The target was a SWIM-type domain-containing protein from Ditrysia.

Target sequence: MSSYIRLKVPVVAESILGKIEKRVAELDNKDLLDEELLTLHSVFGNVLERSLDILEKHPSFTAYTTKNKLRVLLEIKGENDRCYRVFPRINYCPCYSFKHQVLEHKSQVFCKHVLAARIALILGRITEHEVTQDQYLMLLRSMYDIEENNG

Starting minibinder sequence: DEELEKLFKEYYKNPSLFKIKFFQLSDEKAIEFLKKYGYEILEEYLLPLTHIKFGVDPKEIVKGAKDAKDLVKKAVKAAEKNQ

Modelled complex:
């Protein structure tokens, strides 16, 4: 498959998510529609299924923000009380799948954690929690330790 | 230099596009951008950008960082070493 096709898929993925976000805002319906699920599945495949499983198990995710709102870190709970912290705005996660499938091999657009985070933001399944800059640094440190513990 | 300032303005406007344009920079220009604007793009983007472009391990950077300025210094220094 040509690199041109791989470069287009991230743009299409952002467009699909943007359309869903607009629909949710306009129609005040906080569920994914069947046609939206089909469209998302065409881009994300089994990654969508794993992301939806995360969303089903956890009705709300914590968004850590600093006072100036420039720092947004979203906490995704996993199994056995493990937490993954992601930067959904720039498509970044410390997990193995992100490093190897998204960055290196480019076989996935998002890892399941980032996709779940993006959908949670769109559907409003977020609990905002303001933190100090020192607390934010502590969250960053633990973010990368979580990857190692799941390893 | 106007190229880097334009890119920095994109950071506030469209973070996804900013990311794409940052990765299109040469390694030398990307380092220059981080030196000039690293404190301003905040810890949120600095670690991912240096990890993706330069292979800098974010775990090593956050491990001993005392504050945000120290984190930026360590990340930029590691990126320079890896280019």
């Amino acid at each position: 498959m040509s690199s041109y096709i791989r470069l287009k898929v991230p743009v299409v993925a952002e467009s699909i998510l943007g359309k869903i976000e607009k629909r949710v805002a306009e129609l005040d319906n906080k569920d994914l529609l069947d046609e939206e699920l089909l469209t998302l599945h065409s881009v994300f495949g089994n990654v969508l299924e794993r992301s939806l499983d995360i969303l089903e198990k956890h009705p709300s995710f914590t968004a850590y923000t600093t006072k100036n709102k420039l720092r947004v870190l979203l906490e995704i709970k996993g199994e056995n009380d493990r937490c993954y912290r992601v930067f959904p705005r720039i498509n970044y996660c410390p997990c193995y799948s992100f490093k190897h499938q998204v960055l290196e091999h480019k076989s996935q657009v998002f890892c399941k954690h980032v996709l779940a985070a993006r959908i949670a933001l769109i559907l409003g399944r977020i609990t905002e929690h303001e933190v100090t800059q020192d607390q934010y640094l502590m969250l960053l440190r633990s973010m990368y330790d979580i990857e190692e513990n799941n390893g | 230099d106007e190229e880097l300032e334009k890119l920095f303005k994109e950071y506030y406007k469209n973070p996804s596009l900013f990311k794409i344009k940052f990765f299109q920079l040469s390694d030398e220009k990307a380092i220059e951008f981080l030196k000039k604007y690293g404190y301003e793009i905040l810890e949120e983007y600095l670690l991912p950008l240096t990890h993706i472009k330069f292979g800098v391990d974010p775990k090593e950077i956050v491990k001993g960082a005392k504050d945000a300025k120290d984190l930026v210094k360590k990340a930029v220094k590691a990126a320079e070493k890896n280019q």

All structures and effects described here were computed from predicted complexes, and none was measured.

The first mutant was K19R+E44D+K69D, in binder helices 2, 4 and 6. The starting design had no reliably modelled binding mode, so the original residues had no assignable contacts. The calculation favored the mutant, which became the reference. R19 lay against target I90 and N91, D44 met target R71 and F87, and D69 had no persistent partner. An acid near R71 was chemically reasonable, but glutamate had offered the same charge, and no single replacement could be credited.

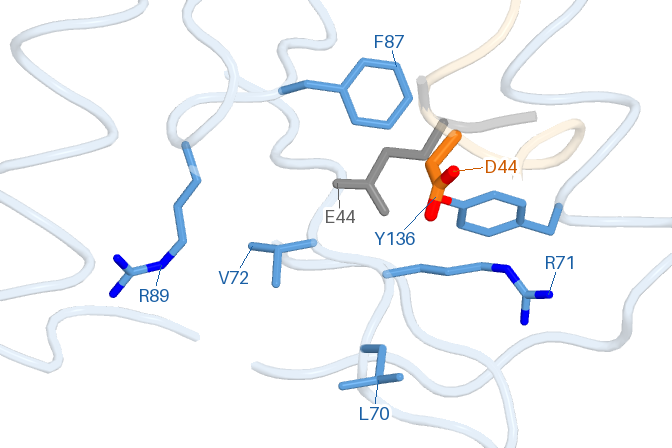
E44D near target R71, F87 and Y136, with the old side chain in gray, the new one in orange and target residues in blue. These views use one predicted model apiece and draw its polar contacts as dashes; the discussion ignores those that don't recur across predictions.

D44E+H51M altered two positions in helix 4. D44 had contacted target R71 and F87, while H51 had hydrogen-bonded to target Y92 and rested against it and L103. The result was a large predicted loss, and the binder could no longer be placed with confidence. Methionine cannot reproduce the hydrogen bonding of histidine, which may have contributed.

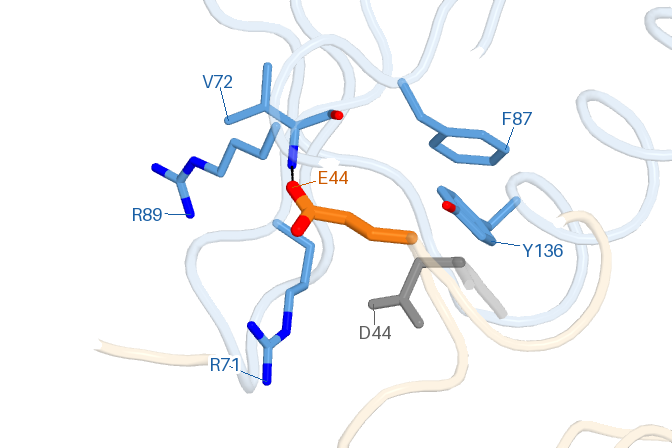
D44E beside target R71, V72 and F87.

In S16A+D67P+L71I, the helix 2 serine had hydrogen-bonded to the backbone of target R89. Binder D67, in a loop, and L71, in helix 6, had only grazed target R141. The modelled interaction got weaker, and the binding mode became uncertain. Removal of the serine hydroxyl was a plausible cause, although proline could also have constrained the loop.

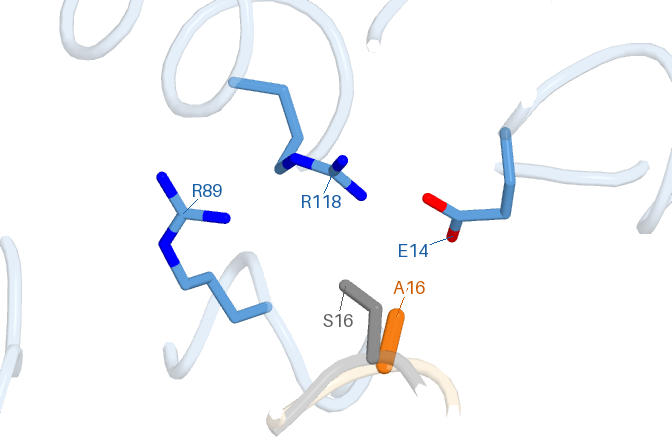
S16A, overlaid on the reference pose, with target E14 and R89.

E43A+L49V+D67F changed the same loop residue along with two in helix 4. E43 had hydrogen-bonded to target Q133 and touched Y136, and L49 had contacted target I90. This combination was strongly disfavored by the calculation, which found no dependable arrangement of the chains. Both helix 4 side chains were shortened, probably sacrificing polar and hydrophobic contacts together.

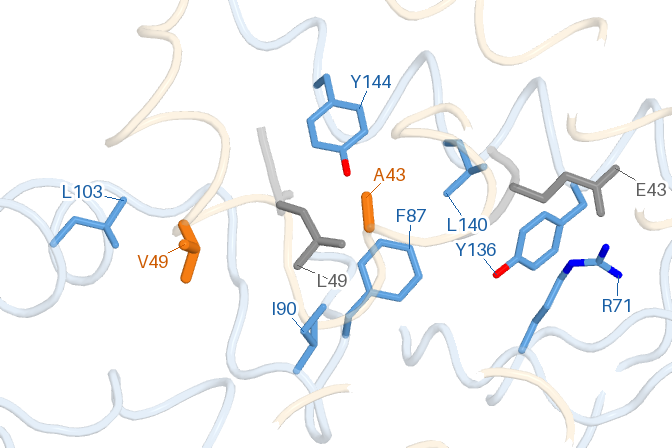
E43A and L49V, overlaid on the reference pose, among target R71, F87, I90 and Y136.

P58S+D67E+L71F replaced a helix 5 proline that had rested on target Y144, plus the two binder residues at the edge of target R141. It was expected to reduce affinity greatly, and its contacts could not be assigned. A proline ring offers tyrosine a compact nonpolar surface that serine lacks, though the bulkier residue at binder position 71 may also have mattered.

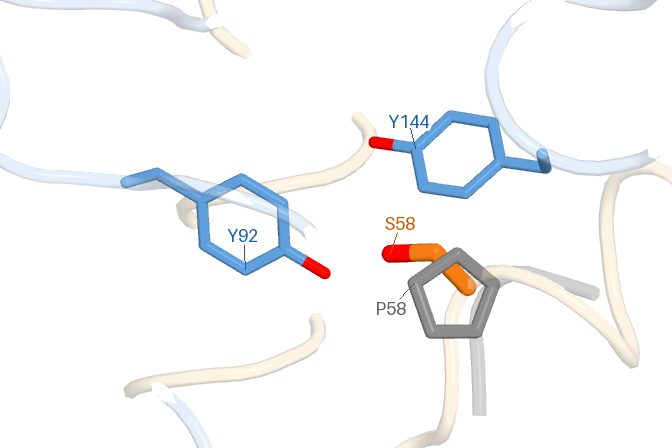
P58S with target Y92 and Y144.

S16A+L47D removed the hydroxyl that had bonded to the target R89 backbone and replaced a helix 4 leucine lying against target Y144. A large predicted loss followed, with no well-defined complex. The loss exceeded that of the earlier S16A mutant, consistent with an added cost for putting a charge against an aromatic ring, although the accompanying replacements differed.

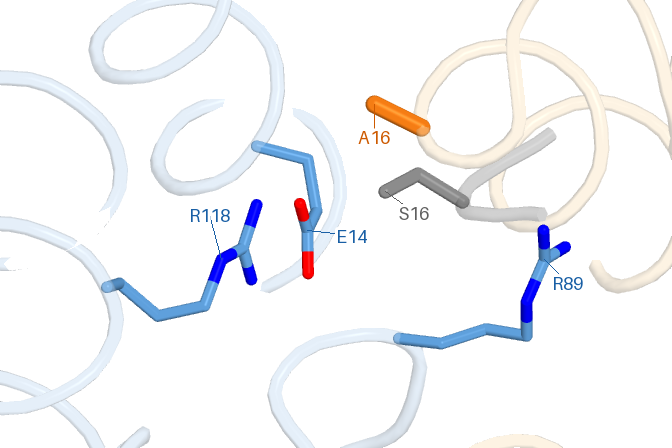
S16A near target E14 and R89.

S16M+E43R+Y45W involved the binder's hydrogen-bonding partners for target R89 and Q133, and a helix 4 tyrosine that had contacted target F87 and I90. The calculation disfavored it and left the binder's position unresolved. Arginine may have been repelled by nearby target R71, methionine lacked the serine hydroxyl, and tryptophan needed more room than tyrosine.

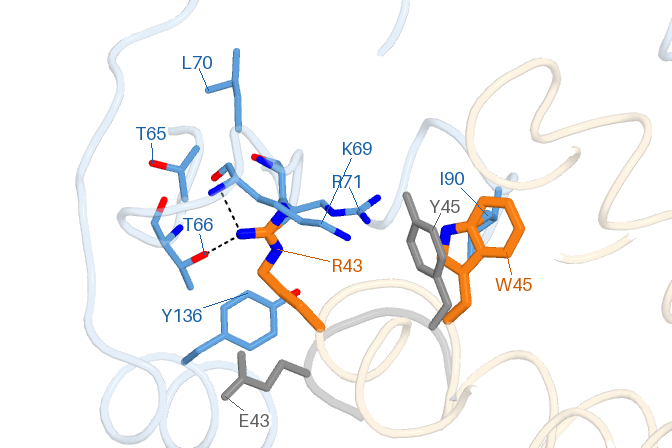
E43R and Y45W near target K69, R71, I90 and Y136.

In D44L+P58F+K63Y, D44 had adjoined target R71 and F87, and P58 had adjoined target Y144. K63, in helix 5, had made no lasting contact. The modelled interaction weakened, and no reliable geometry emerged. Extra hydrophobic bulk brought no net benefit here, perhaps because leucine removed an acid from beside the target arginine.

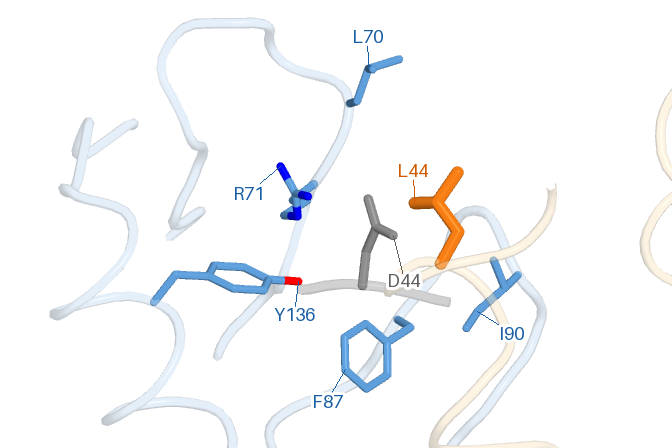
D44L with target L70, R71 and F87.

Y12F+E43F+Y45F placed phenylalanine at three binder positions. Y12, in helix 1, had touched target L70, E43 had met target Q133 and Y136, and Y45 had met target F87 and I90. This mutant was expected to reduce affinity and lacked a trustworthy placement. Both tyrosine replacements kept their rings, so loss of the E43 carboxylate was the largest chemical change and a possible cause.

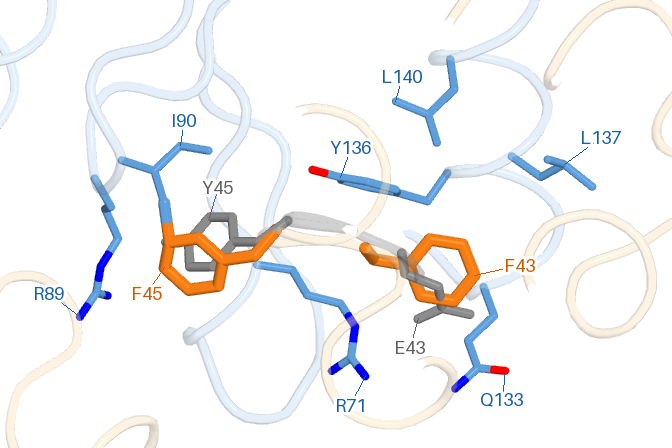
E43F and Y45F among target R71, I90, Q133 and Y136.

Y12F+D44E made two conservative replacements, at residues that had contacted target L70 and target R71 and F87, respectively. The pair gave a predicted loss and an ill-defined complex. The earlier contacts offered no clear explanation, since both the ring and the charge were retained.

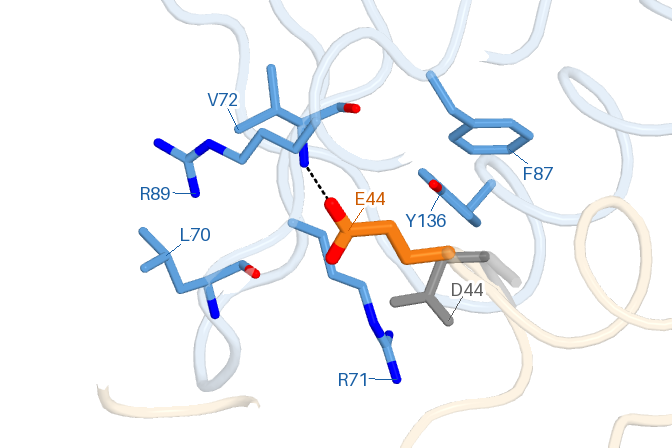
D44E near target L70, R71 and F87.

S16T+L47F+H51G changed the binder residues that had engaged the target R89 backbone, Y144, and the Y92 and L103 pair, respectively. The modelled interaction became much weaker, with no settled binding mode. Threonine kept a hydroxyl but added a branch, and phenylalanine added bulk. Glycine removed the histidine side chain and may also have destabilized helix 4.

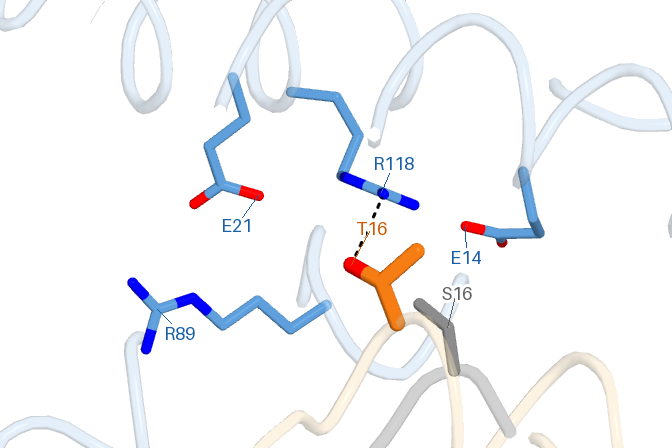
S16T with target E14, E21 and R89.

In L42V+D44E+A68P, the loop residue L42 had only brushed target L140, D44 had contacted target R71 and F87, and A68, in helix 6, had no regular partner. This mutant gave a predicted gain and became the reference, carrying all three replacements forward. E44 kept the R71 contact but not that with F87, while V42 and P68 made no consistent contacts. Binder P48 took over from L49 against target I90.

D44E had appeared in two disfavored mutants, so glutamate was evidently acceptable in the right context. Valine and proline may have adjusted the local backbone, but the direct contacts did not account for the gain.

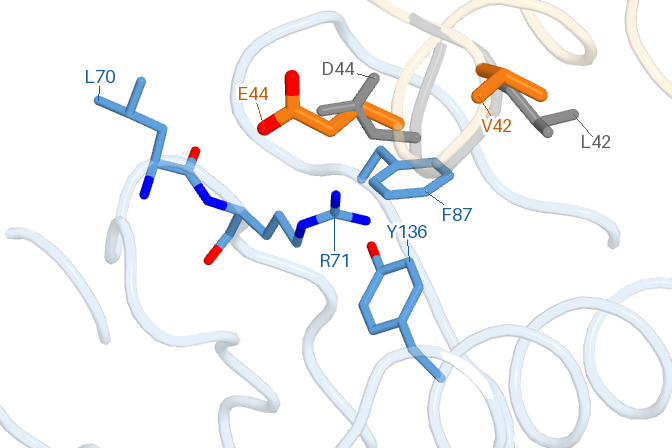
D44E and L42V near target L70, R71, F87 and Y136.

P15L+H51F+K66Q was built on this new reference. P15, in helix 2, had lain against target R89, H51 had hydrogen-bonded to target Y92, and the loop residue K66 had marginally touched target R141. The calculation strongly disfavored the mutant and could not position it reliably. Like methionine and glycine before it, phenylalanine lacked the polar groups of H51, although H51 had never been replaced alone.

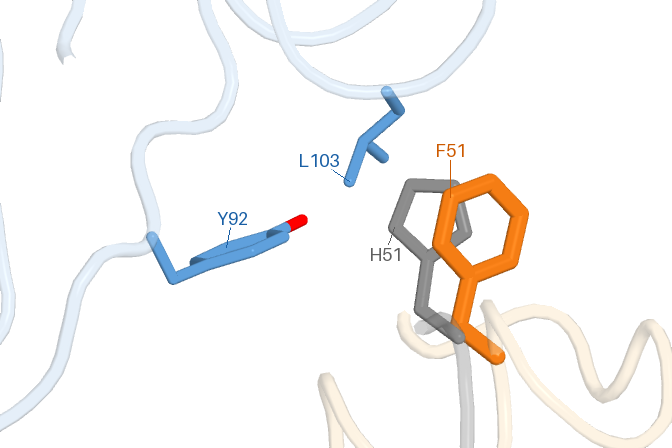
H51F beside target Y92 and L103.

I20V+P48T+K66R included a helix 4 proline that had nestled among target F87, I90 and Y92. I20, in helix 2, and K66 had only skimmed target V11 and R141, respectively. The predicted loss was large, and the binder shifted. T48 retained only Y92, V20 had no stable contact, and R66 grazed target L137. Binder S16 exchanged its hydrogen bonds to target R89 for one to N91, and R19 left target I90. New contacts from E44 to target F87 and L140 did not compensate. Proline probably fitted the hydrophobic patch better than the more polar threonine.

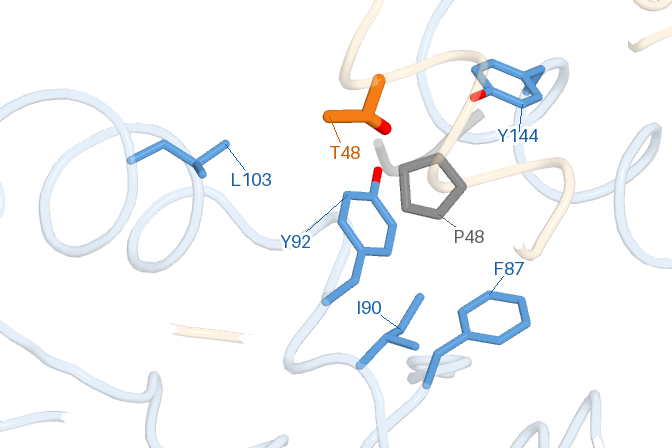
P48T among target F87, I90 and Y92.

In F23W+E43L+L71E, E43 had formed a salt bridge with target R71, a hydrogen bond to Q133 and, through its backbone, another to Y136. F23, in helix 2, had no persistent contact, and L71 had just reached target L137. The mutant was expected to reduce affinity sharply, and its placement was uncertain. Leucine could not maintain the polar side-chain contacts, a likely liability given that mutants with alanine, arginine or phenylalanine here had also been disfavored.

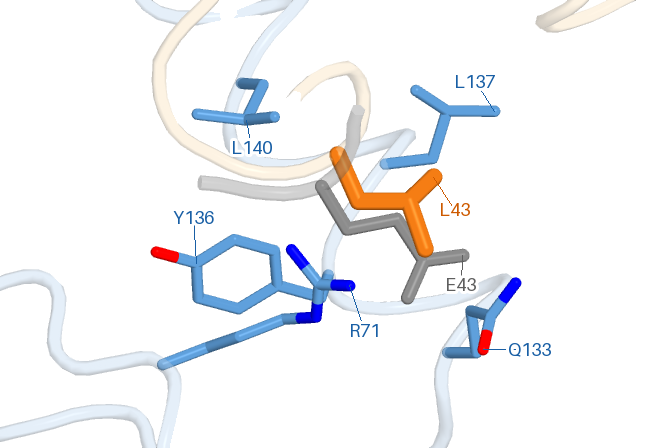
E43L with target R71, Q133 and Y136.

K59E+V62A was confined to helix 5, where K59 had formed a salt bridge with target E147 and V62 had contacted target R141 and Y144. The modelled interaction weakened greatly, leaving no credible arrangement. Charge reversal probably introduced repulsion from the acidic end of the target, while alanine offered less nonpolar surface.

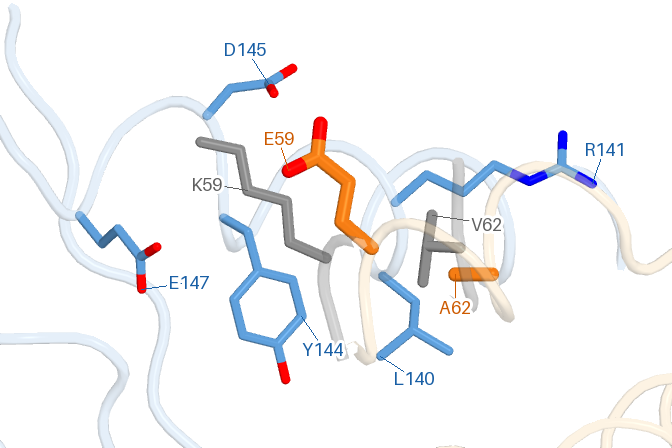
K59E and V62A near target R141, Y144, D145 and E147.

F23S+Y39D replaced aromatic residues in helices 2 and 3, neither of which had consistently touched the target. The pair produced a large predicted gain and became the reference. S23 and D39 made no lasting contacts either, but the binder moved. Its P15 and S16 now met target I90, and L17 reached target P10. The S16 side chain gave up its hydrogen bond to the R89 backbone, and E43 lost its close packing with target R71. The effect was presumably indirect, with removal of the rings perhaps letting the helices settle differently. Neither replacement was tested alone.

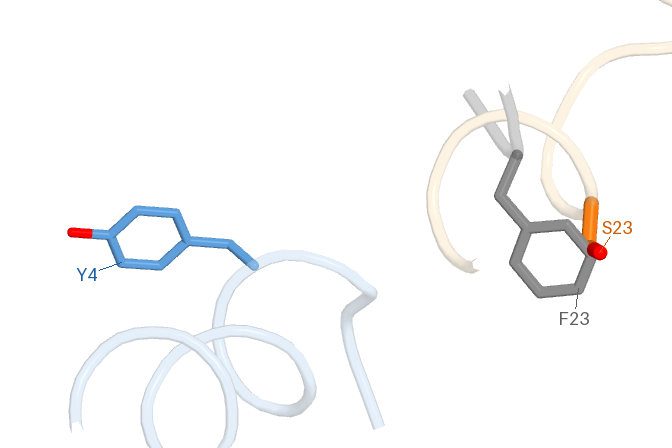
F23S with target Y4.

In L4F+R19K+P68A, L4 in helix 1 had no regular target contact. R19 had hydrogen-bonded to the backbone of target I90 and N91, and P68 now lay against target R71, Q133 and L137. The calculation strongly disfavored this mutant, and the binder shifted again. K19 touched I90 without the hydrogen bonds, while F4 and A68 had no steady partners. Binder P15, S16 and L17 lost their newly acquired contacts, and a restored hydrogen bond from H51 to target Y92 did not compensate. Lysine probably could not span the backbone carbonyls as arginine had, and alanine offered less surface than proline.

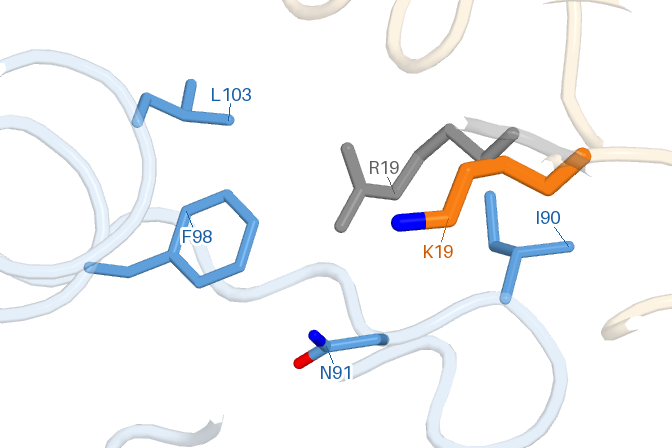
R19K near target I90 and N91.

The best design overall was therefore the F23S+Y39D mutant, which differed from the start by K19R+F23S+Y39D+L42V+A68P+K69D. It had a confidently modelled interface and was expected to enhance affinity greatly relative to the start.

Final sequence: DEELEKLFKEYYKNPSLFRIKFSQLSDEKAIEFLKKYGDEIVEEYLLPLTHIKFGVDPKEIVKGAKDPDDLVKKAVKAAEKNQ

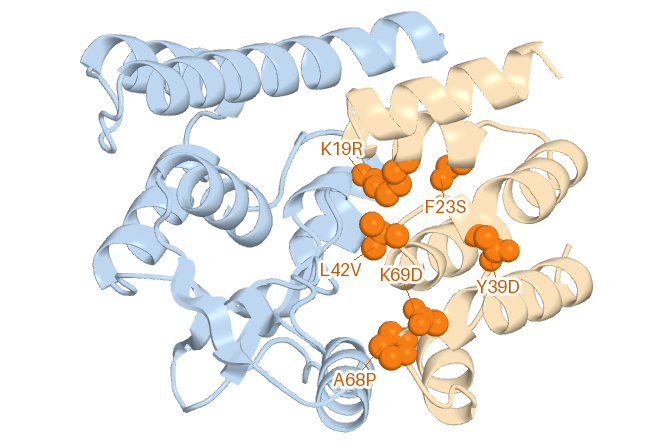
The final complex, with the target in pale blue, the binder in pale orange and side chains that differ from the start as orange spheres.

The predictions favored a binder that combined nonpolar packing with precisely placed polar groups. In binder helix 2, S16 hydrogen-bonded to target E14 and, backbone to backbone, to R89, while R19 bonded to the backbone of target I90 and N91. P15 covered target R89 and I90, and L17, I20 and K21 lay along the target helix bearing L7, P10 and V11. In helix 4, acids suited the basic part of the target: E43 paired with K69 and R71, and E44 with R71 and Y136. The rings of binder Y45 and P48, together with V42 and I52, covered target V72, F87, I90, Y92 and L103. Nonpolar binder residues L47, P58, V62 and P68 lined the target helix from Q133 to Y144, and positively charged K59 paired with target D145.

The calculations disfavored mutants that removed the acid at binder position 43 or 44, reversed the charge at 59, shortened R19, or replaced S16. They likewise disfavored polar residues at 47, 48 and 58 and a smaller side chain at 62. Mutants replacing H51 also fared poorly, although it made no steady contact in the final complex. Outside the interface, small polar residues at 23 and 39 were jointly favored over aromatic ones. Because every mutant carried several replacements, these preferences for individual positions remained inferences.